Shaping a nanobody against the chaperone HslO

The surface this nanobody covers is built from helices, strands and adjoining loops, and mixes hydrophobic side chains with polar and acidic ones. It belongs to HslO, an Hsp33 family chaperone from Bacillota. All structures here are computed, and every effect on binding comes from calculation rather than experiment.

Target sequence: MKDYLIRGIDKTGNIRIFVATTTNMVEEARNNHNTSPTATAALGRALTAGSMMGVMMKNEKDRLTLKISGDGPIGTIMIVANNKVEIKGYVDHPYADVPSRDDGKLDVGRLVGSNGTITTIMDLGLKEPYIGQANLVSGEIAEDLATYYVISEQQPSAIGLGVLVDKDISVKAAGGYIIQLLPDVSDEDITKIEEAISKHLQYPL

Starting nanobody: EVQLVESGGGLVQTGDSLRLSCAASGSIDTALYMAWFRQAPGKQRELVARVINDGSTEYADFAKVRFTISRDTAKQTVYLQMSSLRPEDTAVYYCAVARIFRFYWGQGTQVTVSS

Structure prediction before any mutation:
């Protein structure tokens, strides 16, 4: 059961797709930082997103920093990645936790909080790094990042992120996807893509 | 194409109430949520409240006590009941409909709360 990352373009040339499994990466981070179950889910979602965002960069020396700073008990989540899926992640308060939701799922949104910002910093070897920022919406990370792409990057993105923590607090599964529209996709085709995503991806990993 | 029409903004005094309305034209069957955002001068646009397609609601912390979002599904209309208004609530309030790849914004309605 190895981690993998796949990227591609759909057959119609309308979308680019990134898919990752990150189970081993997130379990290693849990062991290194001794994160609570909910903090493992939060950090794991951020690590999974950062891995896929990292491979979007063209050059080996390019660096991505993803910073998620909400008002929740975890504090700030910080991810640094390159384009070779070499990634590090930190949280301010790895022992912070919150109760599960009523449906039994880990409540990442409450742990992160919805008052704050998501920031990307890309050092692309230019004179100044690129810095993008948006306000958080939910603290669930996937939605906050998708909103960031629409609002700050004008790069519409569908994002799913998931971390399954087992009874013994180990990571059973982690992974996600990023789907981005390519330029000049018609409104009609966007609608078809949205309908297909709603049918096939309504249950994130 | 979705079009959004906000109404109900205006000039009020501290402590007053206002009710904002936003009617959507066009199909919103695949929308993820309808929402109210606000933008004060010199600040980024921020979420105030939203109603998710499953009917649940979410609020920013500053709005949890004083504001109520509601939806009339038959009219495709979302409301923001604002009470105990303060000068810091002064902003342009925007209605939004979110789909997976597309956000639709209204033109905004000004709310001004005087001391």
């Amino acid at each position: 059961m190895k981690d993998y990352l796949i990227r591609g373009i759909d057959k119609t040339g309308n979308i680019r797709i990134f898919v990752a499994t990150t189970t081993n990466m997130v379990e290693e981070a849990r062991n290194n930082h001794n994160t609570s179950p909910t903090a493992t889910a939060a950090l794991g979602r951020a690590l999974t997103a950062g891995s896929m965002m990292g491979v979007m960069m063209k050059n080996e020396k390019d660096r991505l920093t993803l910073k998620i700073s909400g008002d929740g008990p975890i504090g700030t989540i910080m991810i640094v990645a390159n384009n070779k899926v070499e990634i590090k992640g930190y949280v301010d308060h790895p022992y912070a936790d919150v109760p599960s939701r009523d449906d039994g799922k880990l409540d990442v949104g409450r742990l992160v909080g919805s008052n704050g910002t998501i920031t990307t910093i890309m050092d692309l070897g230019l004179k100044e790094p690129y810095i993008g920022q948006a306000n958080l919406v939910s603290g669930e990370i996937a939605e906050d990042l998708a909103t960031y792409y629409v609002i700050s990057e004008q790069q519409p993105s569908a994002i799913g992120l998931g971390v399954l923590v087992d009874k013994d607090i180990s990571v059973k599964a982690a992974g996600g996807y990023i789907i981005q529209l390519l330029p000049d996709v018609s409104d009609e085709d966007i609608t078809k893509i949205e309908e297909a995503i709603s049918k096939h991806l309504q249950y994130p990993l | 194409e979705v079009q959004l029409v906000e109404s109900g903004g205006g000039l009020v005094q501290t402590g007053d109430s206002l009710r904002l309305s936003c009617a959507a034209s066009g199909s919103i069957d695949t929308a993820l949520y309808m929402a109210w955002f606000r933008q004060a001068p010199g600040k980024q646009r921020e979420l105030v409240a939203r109603v998710i397609n499953d009917g649940s609601t979410e609020y920013a912390d500053f709005a949890k006590v004083r504001f109520t979002i509601s939806r009339d599904t038959a009219k495709q209309t979302v409301y923001l009941q604002m009470s105990s208004l303060r000068p810091e609530d002064t902003a342009v309030y925007y209605c939004a409909v979110a789909r997976i790849f597309r956000f639709y914004w209204g033109q905004g309605t000004q709310v001004t709360v005087s001391s």

Numbering runs sequentially along each chain, not by an antibody scheme. At the outset, the binder's CDR3 meets the target through I100, F101 and R102, while R50 in CDR2 forms a salt bridge with target E143. Each new design is made from, and compared with, the best so far: the working design.

1. What does R99S do in CDR3? The modelled interaction gets stronger. The arginine only brushes target T191 and E194, whereas serine hydrogen-bonds to E194. Binder T30 also gains a hydrogen bond and packing with E194, and binder F103 settles against target T147. A small polar side chain may let the loops sit closer. R99S enters the working design.

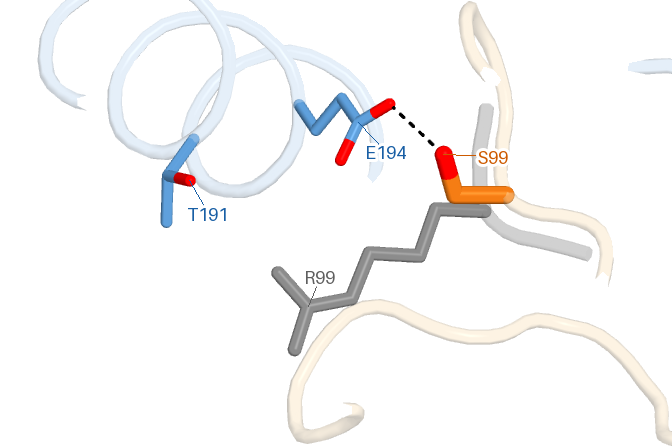
R99S beside target T191 and E194, with the old side chain gray, the new one orange and target residues blue. These views use one predicted model apiece and draw its polar contacts as dashes; the text goes by what most predictions agree on, which may be fewer bonds.

2. How does F103I, further along CDR3, fare? This design is expected to be a weaker binder. Phenylalanine rests against T147 and I151 on a target helix; isoleucine keeps I151 but trades T147 for V150. Both are hydrophobic, so the ring's shape or reach probably matters.

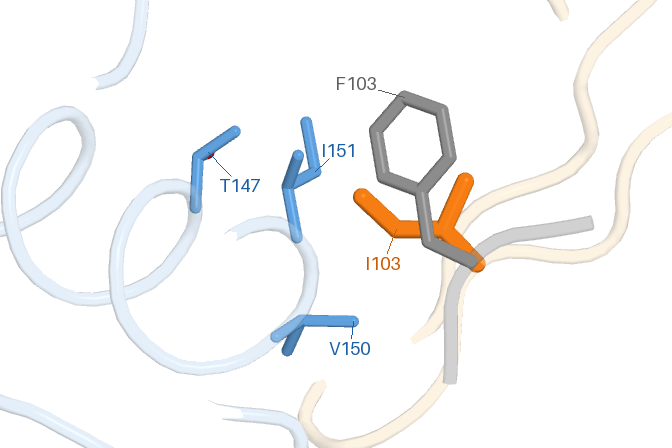
F103I with target T147, V150 and I151.

3. What follows from F101K, in the middle of CDR3? The modelled interface deteriorates sharply. Phenylalanine nestles among target P156, S157, A158, I179, L181, I190, I193, E194 and I197. Lysine retains packing only with L181 and forms a salt bridge with E194, and the nanobody docks differently. A charge pair seems poor compensation for leaving a largely hydrophobic pocket unfilled.

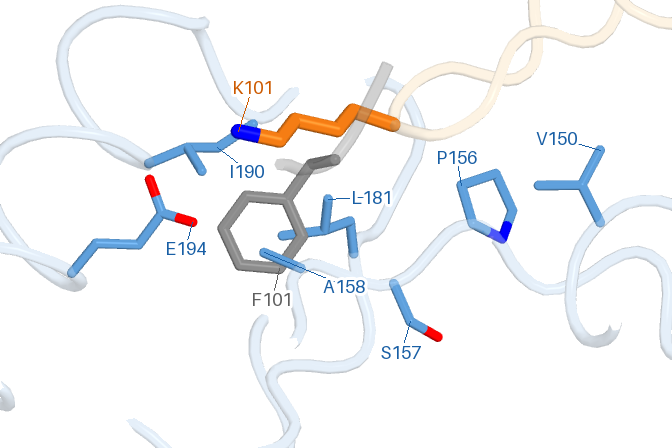
F101K with target residues including P156, L181, I190 and E194.

4. What if T30N in CDR1 is paired with R102N in CDR3? The modelled interaction gets weaker. N30 still hydrogen-bonds to target E194 but lacks threonine's packing against E194 and E195. R102 forms a salt bridge with E194, hydrogen-bonds to target T191 and the D187 backbone, and lies along I190; the shorter, neutral asparagine only grazes the surface. Either loss could contribute.

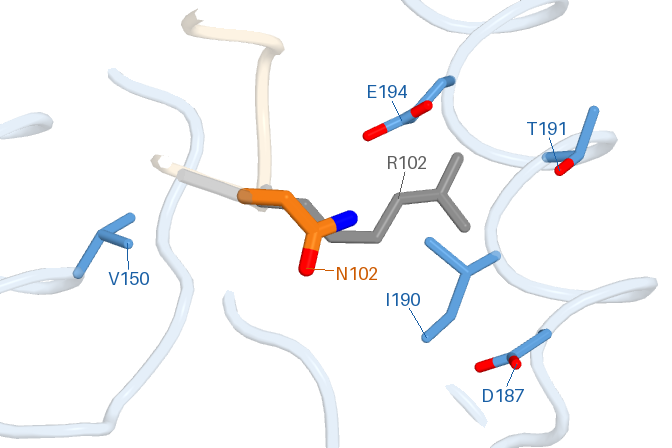
R102N with target V150, D187, I190, T191 and E194.

5. How about Y33R in CDR1 together with F101Y? The result is expected to be a much weaker binder. Y33 lightly touches target V137 and E143, while R33 forms a salt bridge with E143. Y101 keeps most of the pocket contacts and hydrogen-bonds to the target I179 backbone. Elsewhere, binder R45 loses its backbone hydrogen bond with target N135, and F103 leaves target T147 and I151. These losses may outweigh the gains, but neither mutation can be singled out.

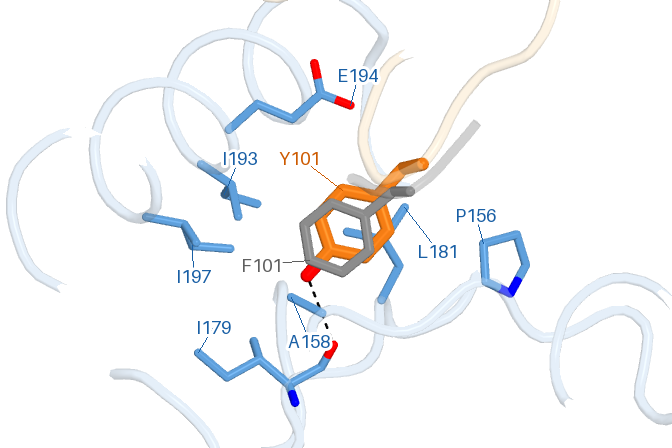
F101Y with target residues including P156, I179, L181 and I197.

6. What happens with the neighbouring mutations S99H and I100W? The modelled interaction stays about the same. Histidine leans on target E194 without serine's hydrogen bond. Tryptophan keeps isoleucine's packing with target A158, E194 and I197, reaches Q202 and Y203, and hydrogen-bonds to S198, though the backbone bond to E194 goes. Other contacts shift too: binder D61 pairs with target R110, while F103 loses its helix contacts. Gains and losses appear to cancel, and the working design stands.

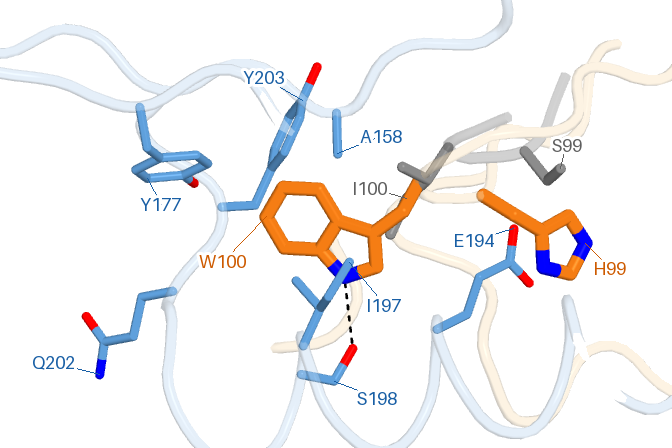
S99H and I100W with target residues including E194, I197, S198 and Y203.

7. What does R50L bring to CDR2? The modelled interface deteriorates severely, and the nanobody can no longer be placed with confidence. Leucine cannot reproduce arginine's salt bridge with target E143, which suggests that this pair helps anchor the binder, although the new contacts are unknown.

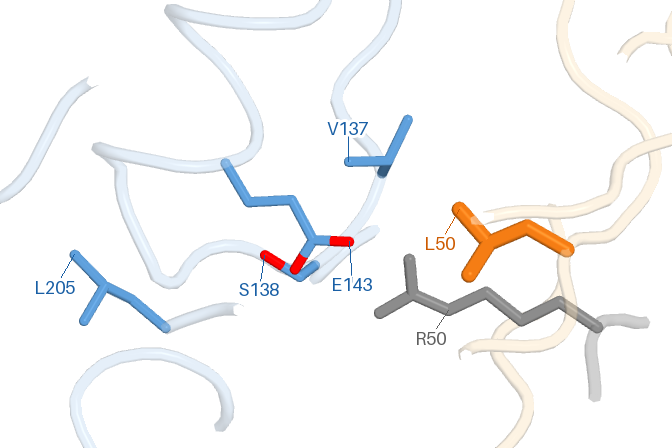
R50L with target V137, S138, E143 and L205.

8. Where does S99Y take us? The modelled interaction gets much weaker. Tyrosine just skims target E194, where serine makes a hydrogen bond, and binder T30 loses its hold on E194 and E195. Binder L47 and F103 pick up target V137 and V150, respectively, without making up the difference. Arginine, histidine and tyrosine all miss serine's bond, so a short hydroxyl side chain seems best placed to make it.

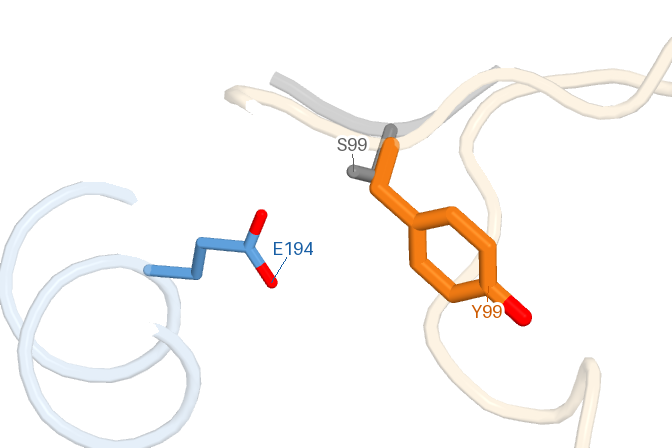
S99Y beside target E194.

9. What comes of combining Y33G with F103L? We expect a far weaker binder. Glycine gives up tyrosine's light contact with target V137 and E143, and leucine meets target V150 instead of T147 and I151. Binder E1 also approaches target D187, bringing negative charges together. This design alone cannot apportion the damage.

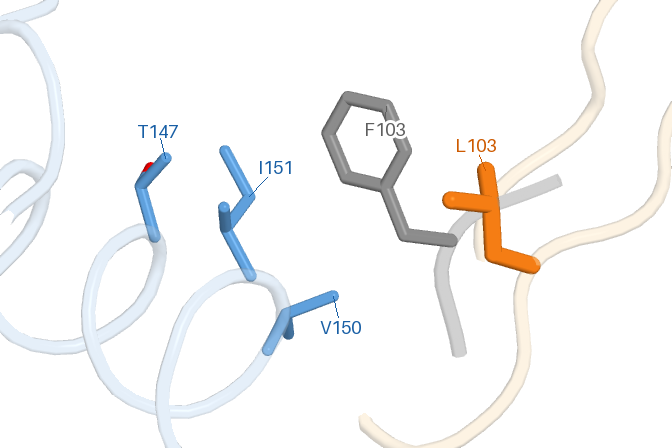
F103L with target T147, V150 and I151.

10. And E58Q in CDR2 with F103Y? The modelled interface deteriorates. E58 has no lasting contact with the target, while glutamine hydrogen-bonds to the target V137 backbone. Tyrosine, like leucine, exchanges target T147 and I151 for V150. Each replacement at 103 has lost T147, making that the likelier cause, though E58Q is not tested separately.

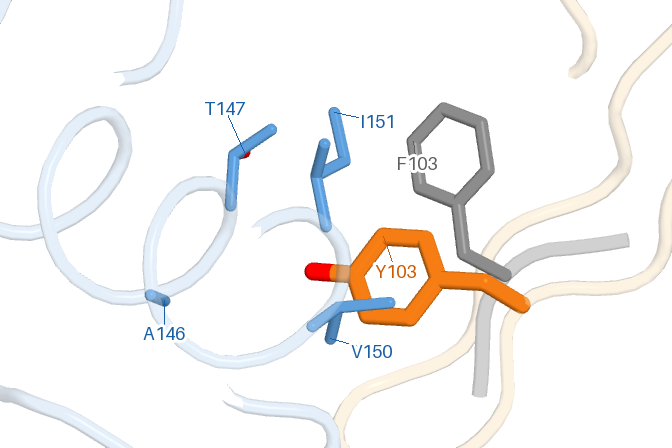
F103Y with target A146, T147, V150 and I151.

11. What does Y33G do by itself? The modelled interaction gets much weaker, so this mutation could account for design 9 without F103L. Losing faint contacts with target V137 and E143 hardly explains so large an effect. As in design 5, however, binder R45 loses target N135 and F103 loses target T147 and I151. The tyrosine may support the binding loops or the way they dock.

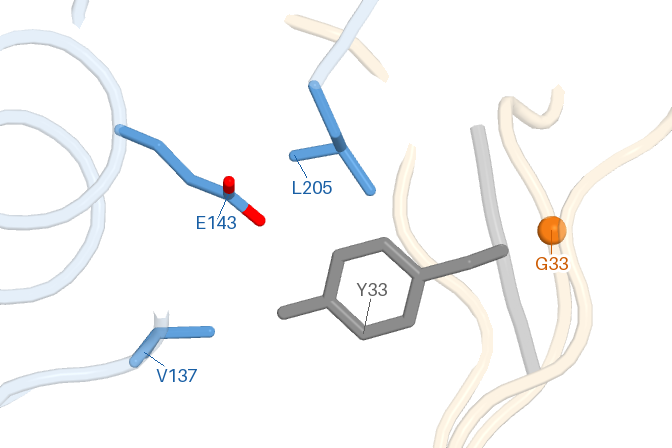
Y33G with target V137, E143 and L205.

12. What happens when A98R accompanies F101Y in CDR3? The modelled interface improves. Alanine makes no consistent target contact, but the long arginine reaches target T147 with a hydrogen bond. Y101 keeps most of phenylalanine's packing and its backbone bond to target E194, adding a hydrogen bond to the I179 backbone, a plausible partner for its hydroxyl. The credit belongs to the pair, though it points to Y33R as the trouble in design 5. Both mutations join the working design.

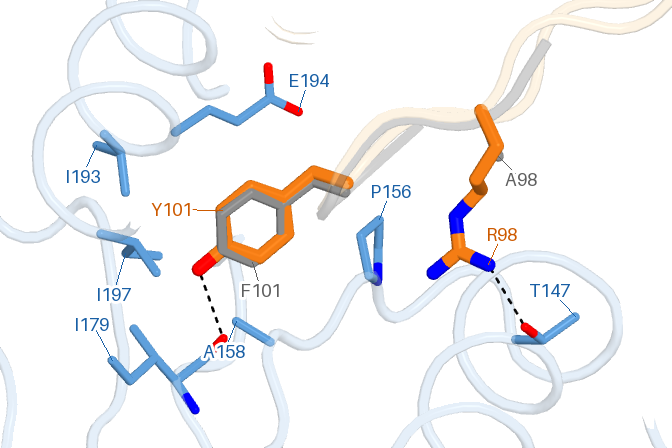
A98R and F101Y with target residues including T147, I179, E194 and I197.

13. How do T30R and F103D fare together? This is expected to be a much weaker binder, with no reliable docking arrangement. The mutations remove the threonine that engages target E194 and E195 and the ring that covers target T147 and I151. Arginine may be too bulky, and aspartate is poorly suited to a hydrophobic patch, but neither explanation is isolated.

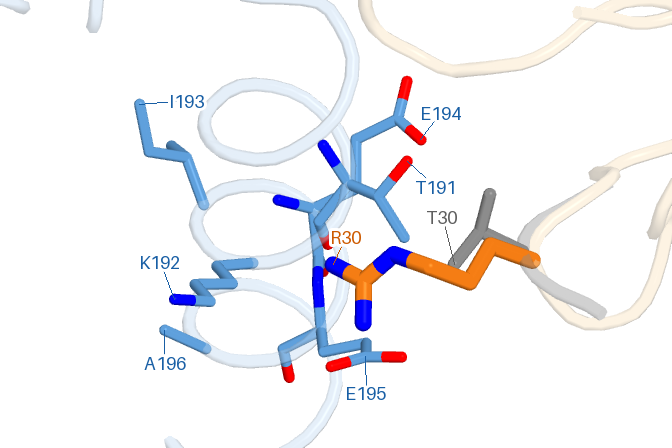
T30R laid onto the earlier design's pose, with target residues including T191, E194 and E195.

14. What is the effect of Y101W? The modelled interaction weakens greatly. Tryptophan touches the same pocket residues but loses the hydrogen bonds to target E194 and the I179 backbone. Binder S99 also loses its bond to E194, and R102 its bonds to target T191 and the D187 backbone. The larger ring probably pushes CDR3 out of position.

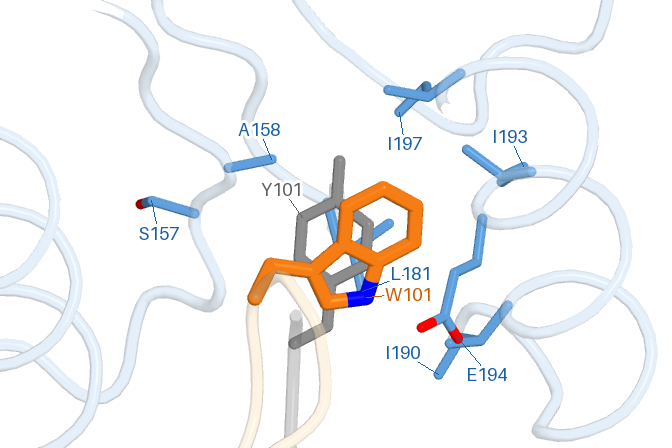
Y101W with target residues including A158, L181, I190 and E194.

15. What about R98Y with Y101F? The modelled interaction gets weaker. Y98 lies against target V150 instead of hydrogen-bonding to T147, and F101 fills the pocket but cannot bond to the target I179 backbone. Binder S99 and R102 lose hydrogen bonds to target E194 and the D187 backbone, respectively, and binder E1 nears the like-charged D187. The polar links seem valuable, though the two mutations' shares remain unresolved.

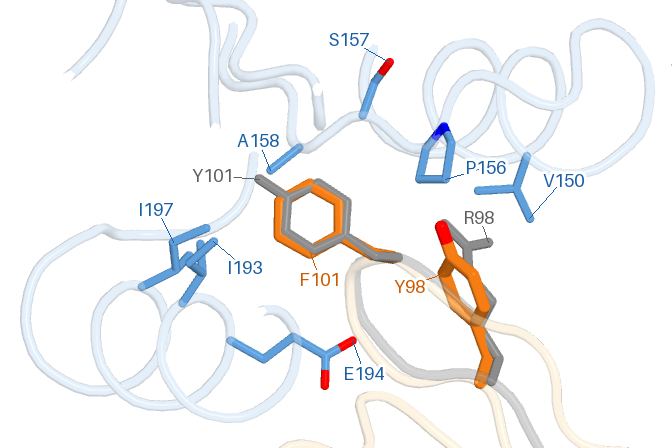
R98Y and Y101F with target residues including V150, P156, A158 and E194.

The best design overall is design 12, carrying A98R, R99S and F101Y. It is expected to be a much stronger binder than the start, and its interface is modelled with confidence.

Final nanobody: EVQLVESGGGLVQTGDSLRLSCAASGSIDTALYMAWFRQAPGKQRELVARVINDGSTEYADFAKVRFTISRDTAKQTVYLQMSSLRPEDTAVYYCAVRSIYRFYWGQGTQVTVSS

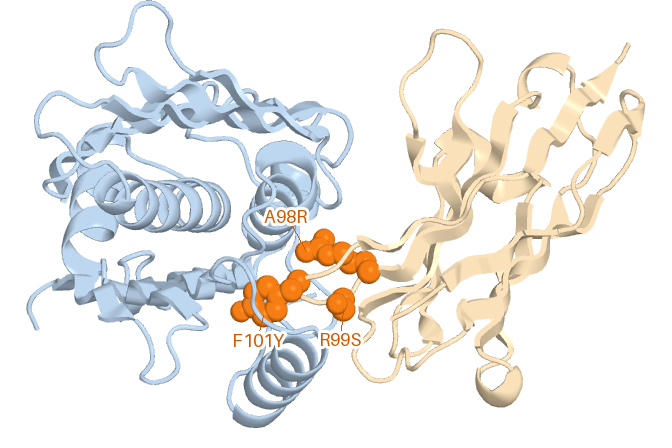
The final complex, with the target pale blue, the binder pale orange and side chains that differ from the start as orange spheres.

What does this target want? The predictions favor an aromatic ring at binder position 101, in the pocket lined by target P156, L181, I190, I193 and I197, ideally tyrosine accompanied by R98 reaching target T147. They favor small hydroxyl side chains at binder 30 and 99 to engage target E194, and arginines at 50 and 102 for target E143 and the D187–E194 stretch. Binder 100 suits a hydrophobic side chain, 103 prefers phenylalanine against target T147 and I151, and Y33 is worth keeping despite its slight contact. The support for T30, R98, Y101 and R102 comes partly or wholly from paired mutations. The predictions argue against lysine or tryptophan at binder 101, tyrosine at 99, glycine at 33 and removing the charge at 50, and against gaining a contact at the cost of those that seat the loops.